User: What surface does this antibody Fv cover on its target, the bacterial type III effector HopJ?

Target: MTQELLKQLQSGTAKFADVIAFIDARYHHTPTAFSNGQQHNAATENQGSAKVFSFAQLNNLDRSQTLSLFAEHYAAVLATPEATDHQNIRQFMQHGWDGIRIKFEGSALTAK

Starting design: VH: QITLKESGPTLVKPTQTLTLTCTFSGFSLSTGVLGVSWIRQPPGKALEWLASISFKTPNDNNPSLKSRLTVTKDTSKNQVVLTMTNMDPVDTATYYCARQHLPTLFISIFGIWGQGTLVTVSS VL: DIQMTQSPSSLSTSVGDRVTITCRASQDILLNLAWYQQKPGKAPKLLIYAADKLQSGVASRFSGSGSGTDFTFTISSLQPEDVATYFCQQSWSDSMTFGQGTKLEIK

Here is the predicted structure of the unmutated complex.
Amino acid sequence: MTQELLKQLQSGTAKFADVIAFIDARYHHTPTAFSNGQQHNAATENQGSAKVFSFAQLNNLDRSQTLSLFAEHYAAVLATPEATDHQNIRQFMQHGWDGIRIKFEGSALTAK
Amino acid sequence: QITLKESGPTLVKPTQTLTLTCTFSGFSLSTGVLGVSWIRQPPGKALEWLASISFKTPNDNNPSLKSRLTVTKDTSKNQVVLTMTNMDPVDTATYYCARQHLPTLFISIFGIWGQGTLVTVSS
Amino acid sequence: DIQMTQSPSSLSTSVGDRVTITCRASQDILLNLAWYQQKPGKAPKLLIYAADKLQSGVASRFSGSGSGTDFTFTISSLQPEDVATYFCQQSWSDSMTFGQGTKLEIK
Repeated sequence: MTQELLKQLQSGTAKFADVIAFIDARYHHTPTAFSNGQQHNAATENQGSAKVFSFAQLNNLDRSQTLSLFAEHYAAVLATPEATDHQNIRQFMQHGWDGIRIKFEGSALTAK
Repeated sequence: QITLKESGPTLVKPTQTLTLTCTFSGFSLSTGVLGVSWIRQPPGKALEWLASISFKTPNDNNPSLKSRLTVTKDTSKNQVVLTMTNMDPVDTATYYCARQHLPTLFISIFGIWGQGTLVTVSS
Repeated sequence: DIQMTQSPSSLSTSVGDRVTITCRASQDILLNLAWYQQKPGKAPKLLIYAADKLQSGVASRFSGSGSGTDFTFTISSLQPEDVATYFCQQSWSDSMTFGQGTKLEIK
């Protein structure tokens, strides 16, 4: 299941919307505040990133594997190394899991 | 045409610090996705990845060696420098630098290698 | 770390024979498997990436297959210049690892 999604990302046939749909089909999401390096996110902000990081944590994905879940947005960041958009992706590239501070205890995503 | 070449001492005494330089041409770390990696091979043994450095991810070190490794870059000289502390005879190996890149978005490879330099650690 | 186990460790065959080398990963690495050739005194040369994709400039007698944990490297008809050690390498994890190698010789 997760392996198929990751293979589709590697082949370029999946997009970020497909990642979010995959997560939403399997989990209930609770909006959650989190910090990621220098990026601070309220529970009303960047909740697609909250879903991705929570899902990656549940599946023990490392930095590069987690970044791949951002799909075309990660590709855009790679193409624009000096830009300042997509700060959650750029901060995670630089700091990885060590830069993540989450105020949930695995409850941002609860299995259906 | 991409090339990489390793340079530095070929003999190091136990406890000393090894410093190796990789000089490359045909690409830039300021625009690369992955970058340059250090890999070593003890005589007759398997390859061991040591560390990678790119434009945005300077601390990608082999966990088993991370306290001993520092990788730095000088993008103006197209150079990457490996520093490895507290050398021991078991660290005797050929040290390679290689270009690490993504032929597809998420699959990385070592596509181009330097010729390697043998470093012997001996009294 | 993801352990990569190659089989066999050495192999001796005749020119023209089909050669098969296997690589097993200790966990699912999807398609993140490369094969390298290393001749004595030389740096490794990339042959196959993404499990089955032939690197530019590599002879078509080399091929790869597999996904997940079990991978196969094949030389369809062994040539004298193929005497070398062959390594698999996973890049699924940020801590990349190599197989121990398979030494290929001609009888």

Reply: It covers a mostly helical surface, spanning Gln3 to Gln10 and Asp62 to Leu78. All structures and binding effects here come from computation rather than measurement. Numbering is sequential along each chain; antibody residues are marked heavy or light, and the rest are the target's.

User: What comes of changing heavy phenylalanine 55 to valine, light leucine 31 to isoleucine and light serine 93 to asparagine?

Reply: Heavy Phe55 has no stable contact, light Leu31 grazes Gln10, and light Ser93 brushes Asp62 and Gln65. The modelled interface deteriorates sharply. The antibody cannot be placed reliably, and no single change can be blamed.

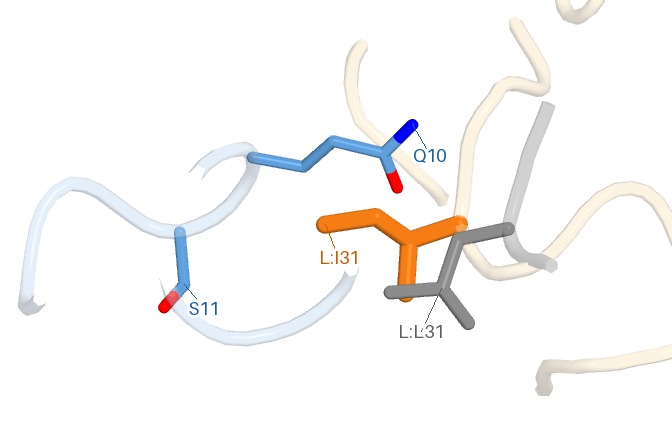
Light leucine 31 to isoleucine near Gln10 and Ser11, with the old side chain gray, the new orange and target residues blue. Here and below, any dashes link polar atoms that lie close in one sampled model; some don't hold up in repeat predictions, and the text doesn't count them.

User: And heavy threonine 31 to aspartate with light aspartate 28 to threonine?

Reply: Heavy Thr31 has no regular partner, while light Asp28 skims Gln3. The predicted effect is positive, making this the working design. Contacts at both positions stay the same and leave the gain unexplained.

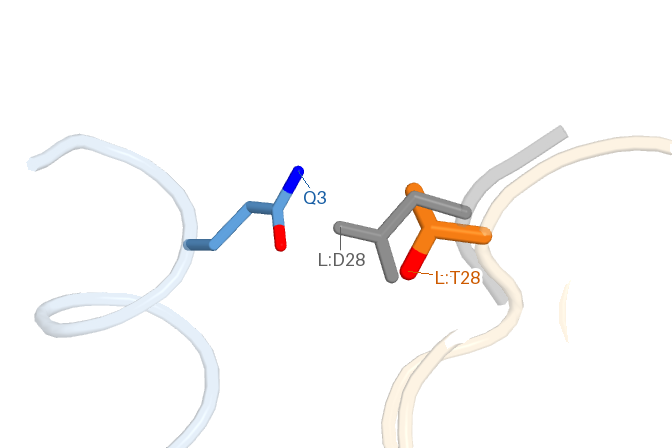
Light aspartate 28 to threonine beside Gln3.

User: What about heavy phenylalanine 106 to arginine?

Reply: This CDR-H3 ring rests against Leu9, Gln10 and Ser68. With arginine, the modelled interface deteriorates. The new side chain finds no lasting partner, the antibody shifts, and heavy Leu105 leaves Ala75. The patch probably suits a nonpolar ring better than a flexible, charged group.

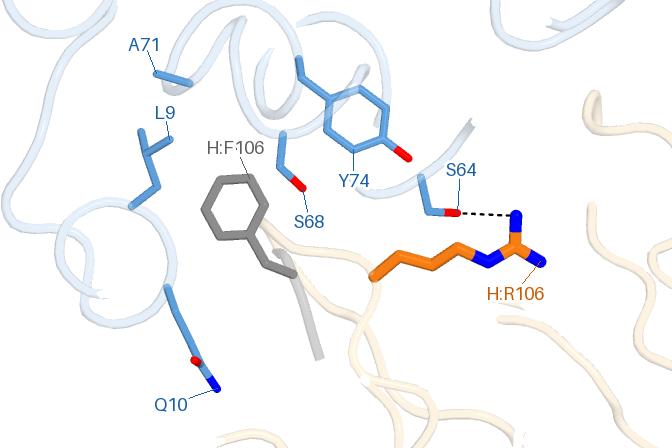
Heavy phenylalanine 106 to arginine, with Leu9, Gln10 and Ser68.

User: How does heavy phenylalanine 55 to tyrosine fare with heavy threonine 104 to histidine?

Reply: In the working design, heavy Phe55 lies against Pro81 and heavy Thr104 grazes Gln10. The predicted effect is roughly neutral, so neither change is kept. Tyrosine packs against Pro81 and Glu82 and hydrogen-bonds to the latter, while histidine still only grazes Gln10. An added hydrogen bond may merely replace one with water.

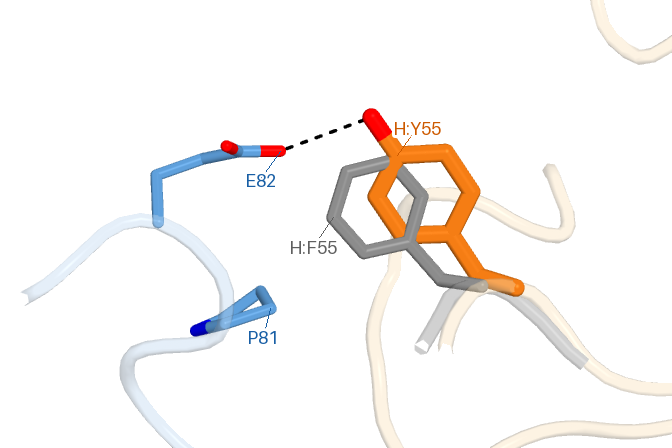
Heavy phenylalanine 55 to tyrosine beside Pro81 and Glu82.

User: Suppose a variant takes light threonine 28 to tyrosine and light leucine 30 to aspartate?

Reply: In CDR-L1, light Thr28 brushes Gln3, and light Leu30 sits against Gln3, Leu6, Lys7 and Gln10. The predicted effect is strongly negative, with no dependable binding arrangement. Putting a charge where leucine covers a helix face is a plausible cause, though the tyrosine may contribute.

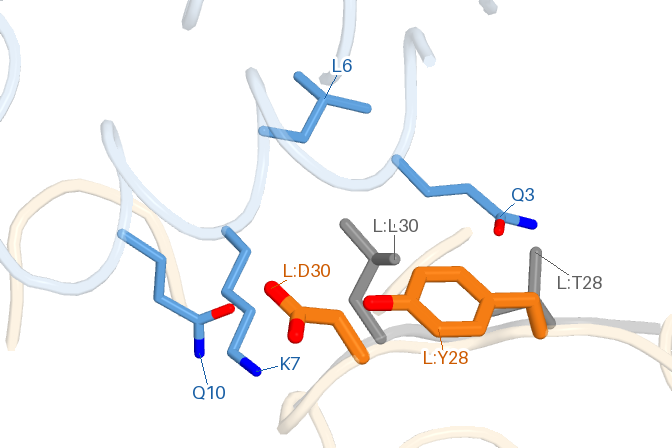
Light leucine 30 to aspartate and light threonine 28 to tyrosine, with Gln3, Leu6, Lys7 and Gln10.

User: What follows from heavy lysine 56 to phenylalanine, light threonine 28 to aspartate and light leucine 31 to asparagine?

Reply: Heavy Lys56, in CDR-H2, just reaches Pro81, Glu82 and Gln94; light Thr28 skims Gln3, and light Leu31 skims Gln10. The modelled interface improves, and all three changes carry forward.

Phenylalanine nestles against Val77, Leu78, Pro81 and Met93, and heavy Thr57 gains a hydrogen bond to the Met93 backbone, although heavy Val33 loses Leu78 and heavy Phe106 loses Leu9. Both light positions remain marginal contacts. Covering the hydrophobic patch likely helps, but no variant isolates that change.

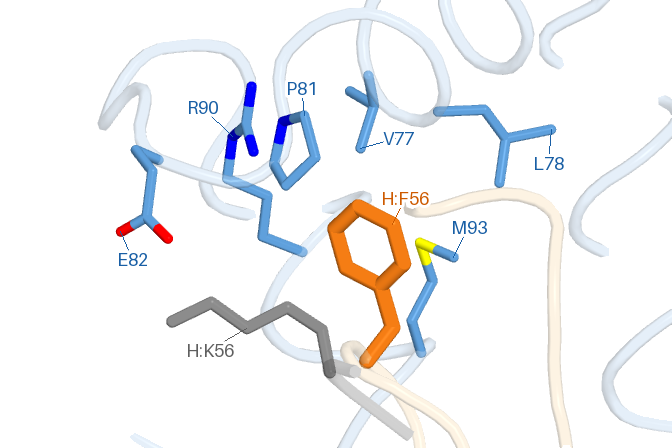
Heavy lysine 56 to phenylalanine, with Val77, Leu78, Pro81 and Met93.

User: And heavy glycine 32 to leucine?

Reply: This CDR-H1 glycine lies at the edge of Leu78 and Pro81. Here the predicted effect is negative. Leucine makes no consistent contact; perhaps the loop needs glycine's small size or backbone freedom.

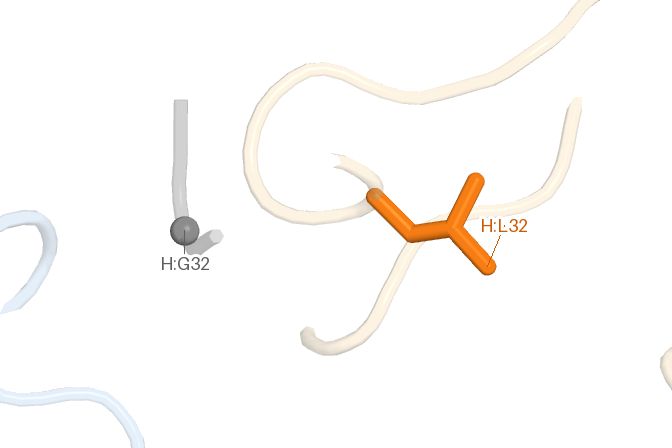
Heavy glycine 32 to leucine, with the old binder overlaid on the new pose and no target residue near enough to draw.

User: What does heavy phenylalanine 55 to asparagine do?

Reply: The ring now leans on both Pro81 and Glu82. Replacing it makes the modelled interface deteriorate. Asparagine holds neither, and heavy Thr57 loses its bond to Met93. Since the tyrosine variant holds level and the valine variant does not, an aromatic ring seems preferred, though both include other changes.

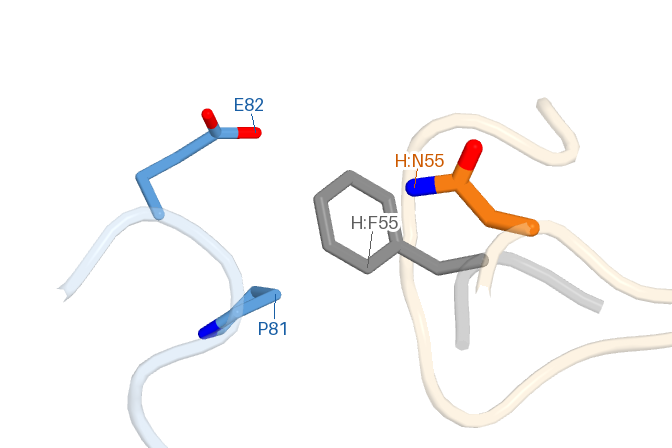
Heavy phenylalanine 55 to asparagine, with Pro81 and Glu82.

User: How about heavy leucine 102 to isoleucine?

Reply: This CDR-H3 leucine makes glancing contact with Tyr74. The modelled interface is essentially unchanged, and leucine stays. Isoleucine brushes Tyr74 and Leu78, probably too faintly to matter.

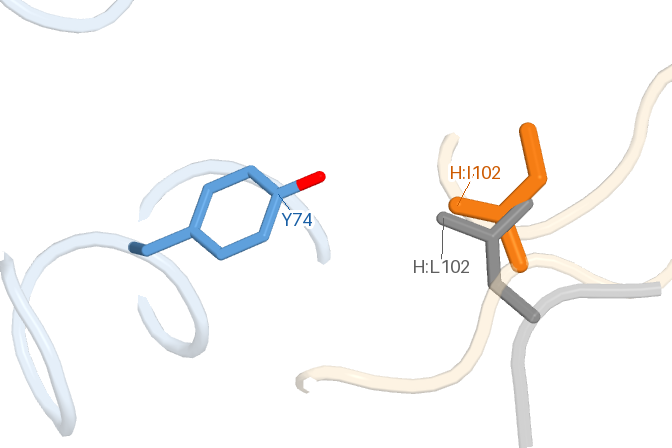
Heavy leucine 102 to isoleucine near Tyr74.

User: And light aspartate 94 to histidine?

Reply: This CDR-L3 aspartate lies against Asp62 despite their like charges, bonding to it through its own backbone. It also hydrogen-bonds to Ser64 and the backbones of Arg63 and Ser64. The modelled interface deteriorates severely. Histidine still bonds to all three residues but loses the bonds to the target backbone, and heavy Thr57 releases Met93. A short carboxylate accepting backbone hydrogen bonds apparently outweighs the nearby repulsion.

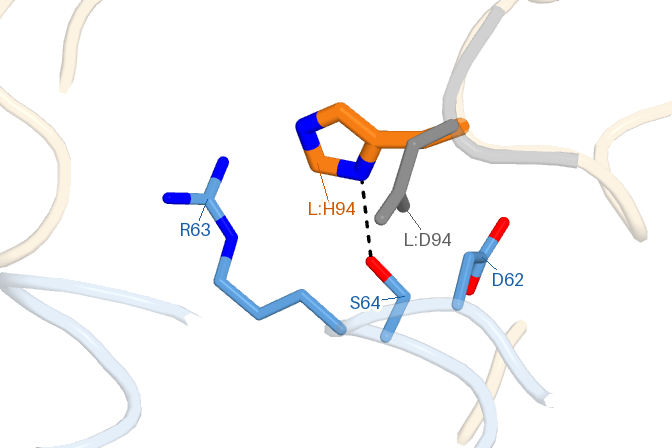
Light aspartate 94 to histidine, with Asp62, Arg63 and Ser64.

User: What if heavy phenylalanine 55 to valine accompanies light asparagine 31 to threonine and light aspartate 94 to proline?

Reply: Heavy Phe55 covers Pro81 and Glu82, light Asn31 grazes Gln10, and light Asp94 holds Asp62 through Ser64. The predicted effect is very negative, leaving the antibody's placement uncertain. Proline has neither a carboxylate nor a backbone NH, and valine has no ring, so several losses may combine.

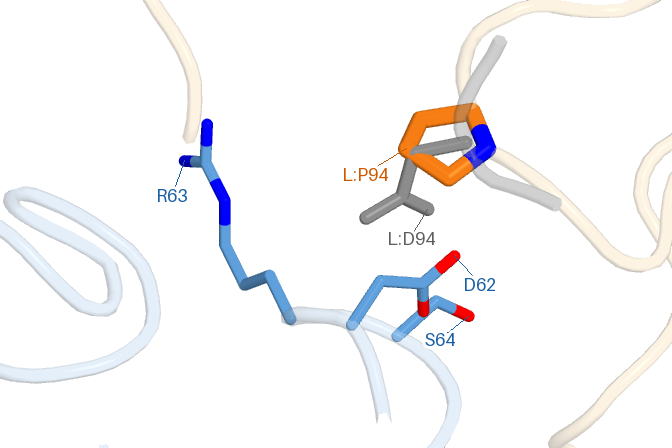
Light aspartate 94 to proline, with Asp62, Arg63 and Ser64.

User: What happens with heavy serine 108 to arginine?

Reply: This CDR-H3 serine has no persistent target contact. The modelled interface improves, and arginine joins the working design. It only brushes Ser64, while light Leu30 gains packing against Gln10. The benefit may be indirect, as these contacts explain little.

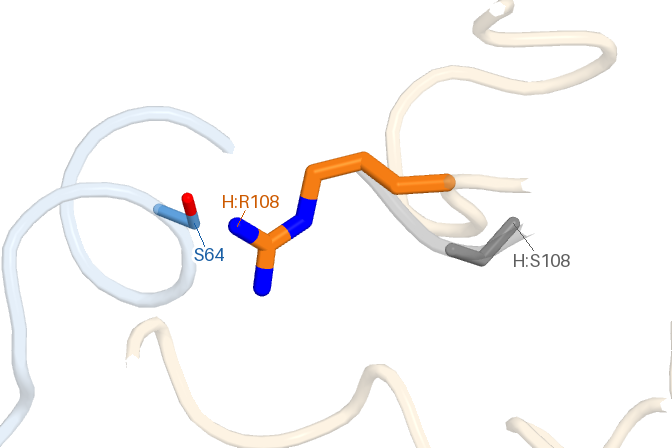
Heavy serine 108 to arginine near Ser64.

User: And heavy aspartate 60 to tyrosine, light leucine 30 to phenylalanine and light aspartate 94 to isoleucine?

Reply: Heavy Asp60 forms a salt bridge with Arg63, light Leu30 covers Leu6, Lys7 and Gln10, and light Asp94 bonds with Asp62 through Ser64. Together, the changes have a large negative predicted effect. Tyrosine has no stable partner, phenylalanine meets Gln3 and Leu6, and isoleucine retains only the Asp62 contacts. Losing the polar anchors around Arg63 probably matters, but the contributions cannot be separated.

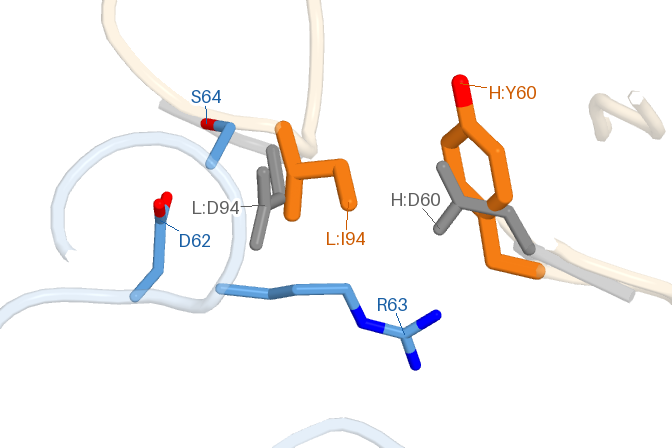
Light aspartate 94 to isoleucine and heavy aspartate 60 to tyrosine, with Asp62, Arg63 and Ser64.

User: How does heavy leucine 102 to isoleucine behave in the current working design?

Reply: Leucine still just reaches Tyr74. The predicted effect is again about neutral, and the change is dropped. Isoleucine now presses against Leu78, but heavy Leu105 loses Ala75, possibly an even trade.

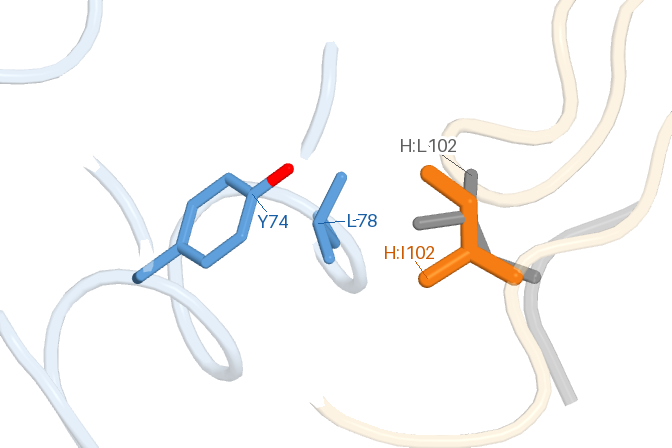
Heavy leucine 102 to isoleucine, with Tyr74 and Leu78.

User: What about heavy serine 30 to tryptophan, light aspartate 28 to leucine and light tryptophan 92 to glycine?

Reply: Heavy Ser30 skims Pro81, and light Asp28 skims Gln3. Light Trp92 rests on Leu6 and Gln65, its backbone hydrogen-bonding to Gln65. In this variant the modelled interface deteriorates. The new tryptophan brushes Pro81 and Glu82, leucine packs against Gln3, and glycine scarcely reaches Gln65. These peripheral contacts probably cannot replace the large CDR-L3 ring.

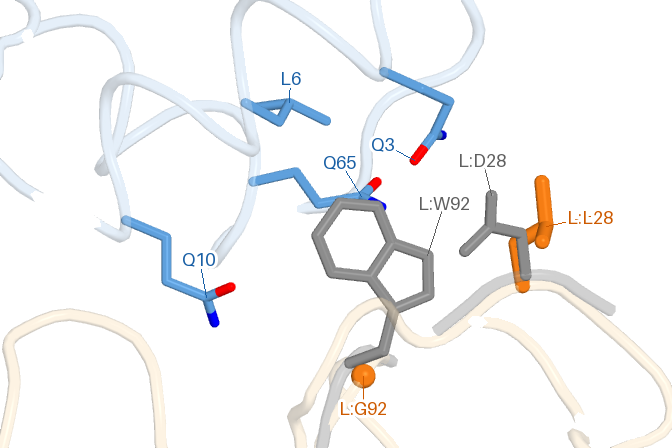
Light tryptophan 92 to glycine and light aspartate 28 to leucine, with Gln3, Leu6, Gln10 and Gln65.

User: Which design comes out best?

Reply: It combines heavy threonine 31 to aspartate, heavy lysine 56 to phenylalanine, heavy serine 108 to arginine and light leucine 31 to asparagine. Its modelled interface improves greatly on the start and is predicted with confidence.

Best design: VH: QITLKESGPTLVKPTQTLTLTCTFSGFSLSDGVLGVSWIRQPPGKALEWLASISFFTPNDNNPSLKSRLTVTKDTSKNQVVLTMTNMDPVDTATYYCARQHLPTLFIRIFGIWGQGTLVTVSS VL: DIQMTQSPSSLSTSVGDRVTITCRASQDILNNLAWYQQKPGKAPKLLIYAADKLQSGVASRFSGSGSGTDFTFTISSLQPEDVATYFCQQSWSDSMTFGQGTKLEIK

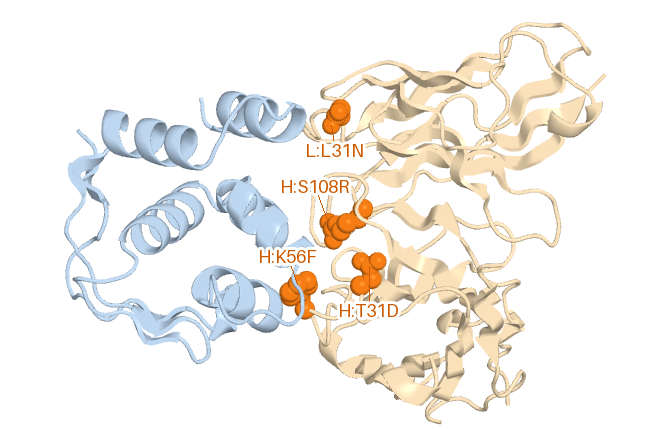
The whole final complex, with the target pale blue, the binder pale orange and side chains differing from the start as orange spheres.

User: So what does this target want from a binder?

Reply: The predictions favor broad nonpolar packing: heavy Phe56 on Val77, Leu78, Pro81 and Met93, an aromatic ring at heavy 55 over Pro81, heavy Leu105 on Ala71, Tyr74 and Ala75, and heavy Phe106 on Leu9, Gln10 and Ser68. Light Leu30 and light Trp92 cover the area around Leu6.

They also favor short polar anchors: heavy Asp60 paired with Arg63, light Asp94 bonded to the Arg63 and Ser64 backbone, and light Asn31 and light Asn32 bonded to Gln10.

They disfavor arginine at heavy 106, leucine at heavy 32, losing the ring at heavy 55 and replacing light Asp94, despite its acidic neighbor. Less certainly, because the changes come in groups, they argue against a charge at light 30 and against removing heavy Asp60 or light Trp92.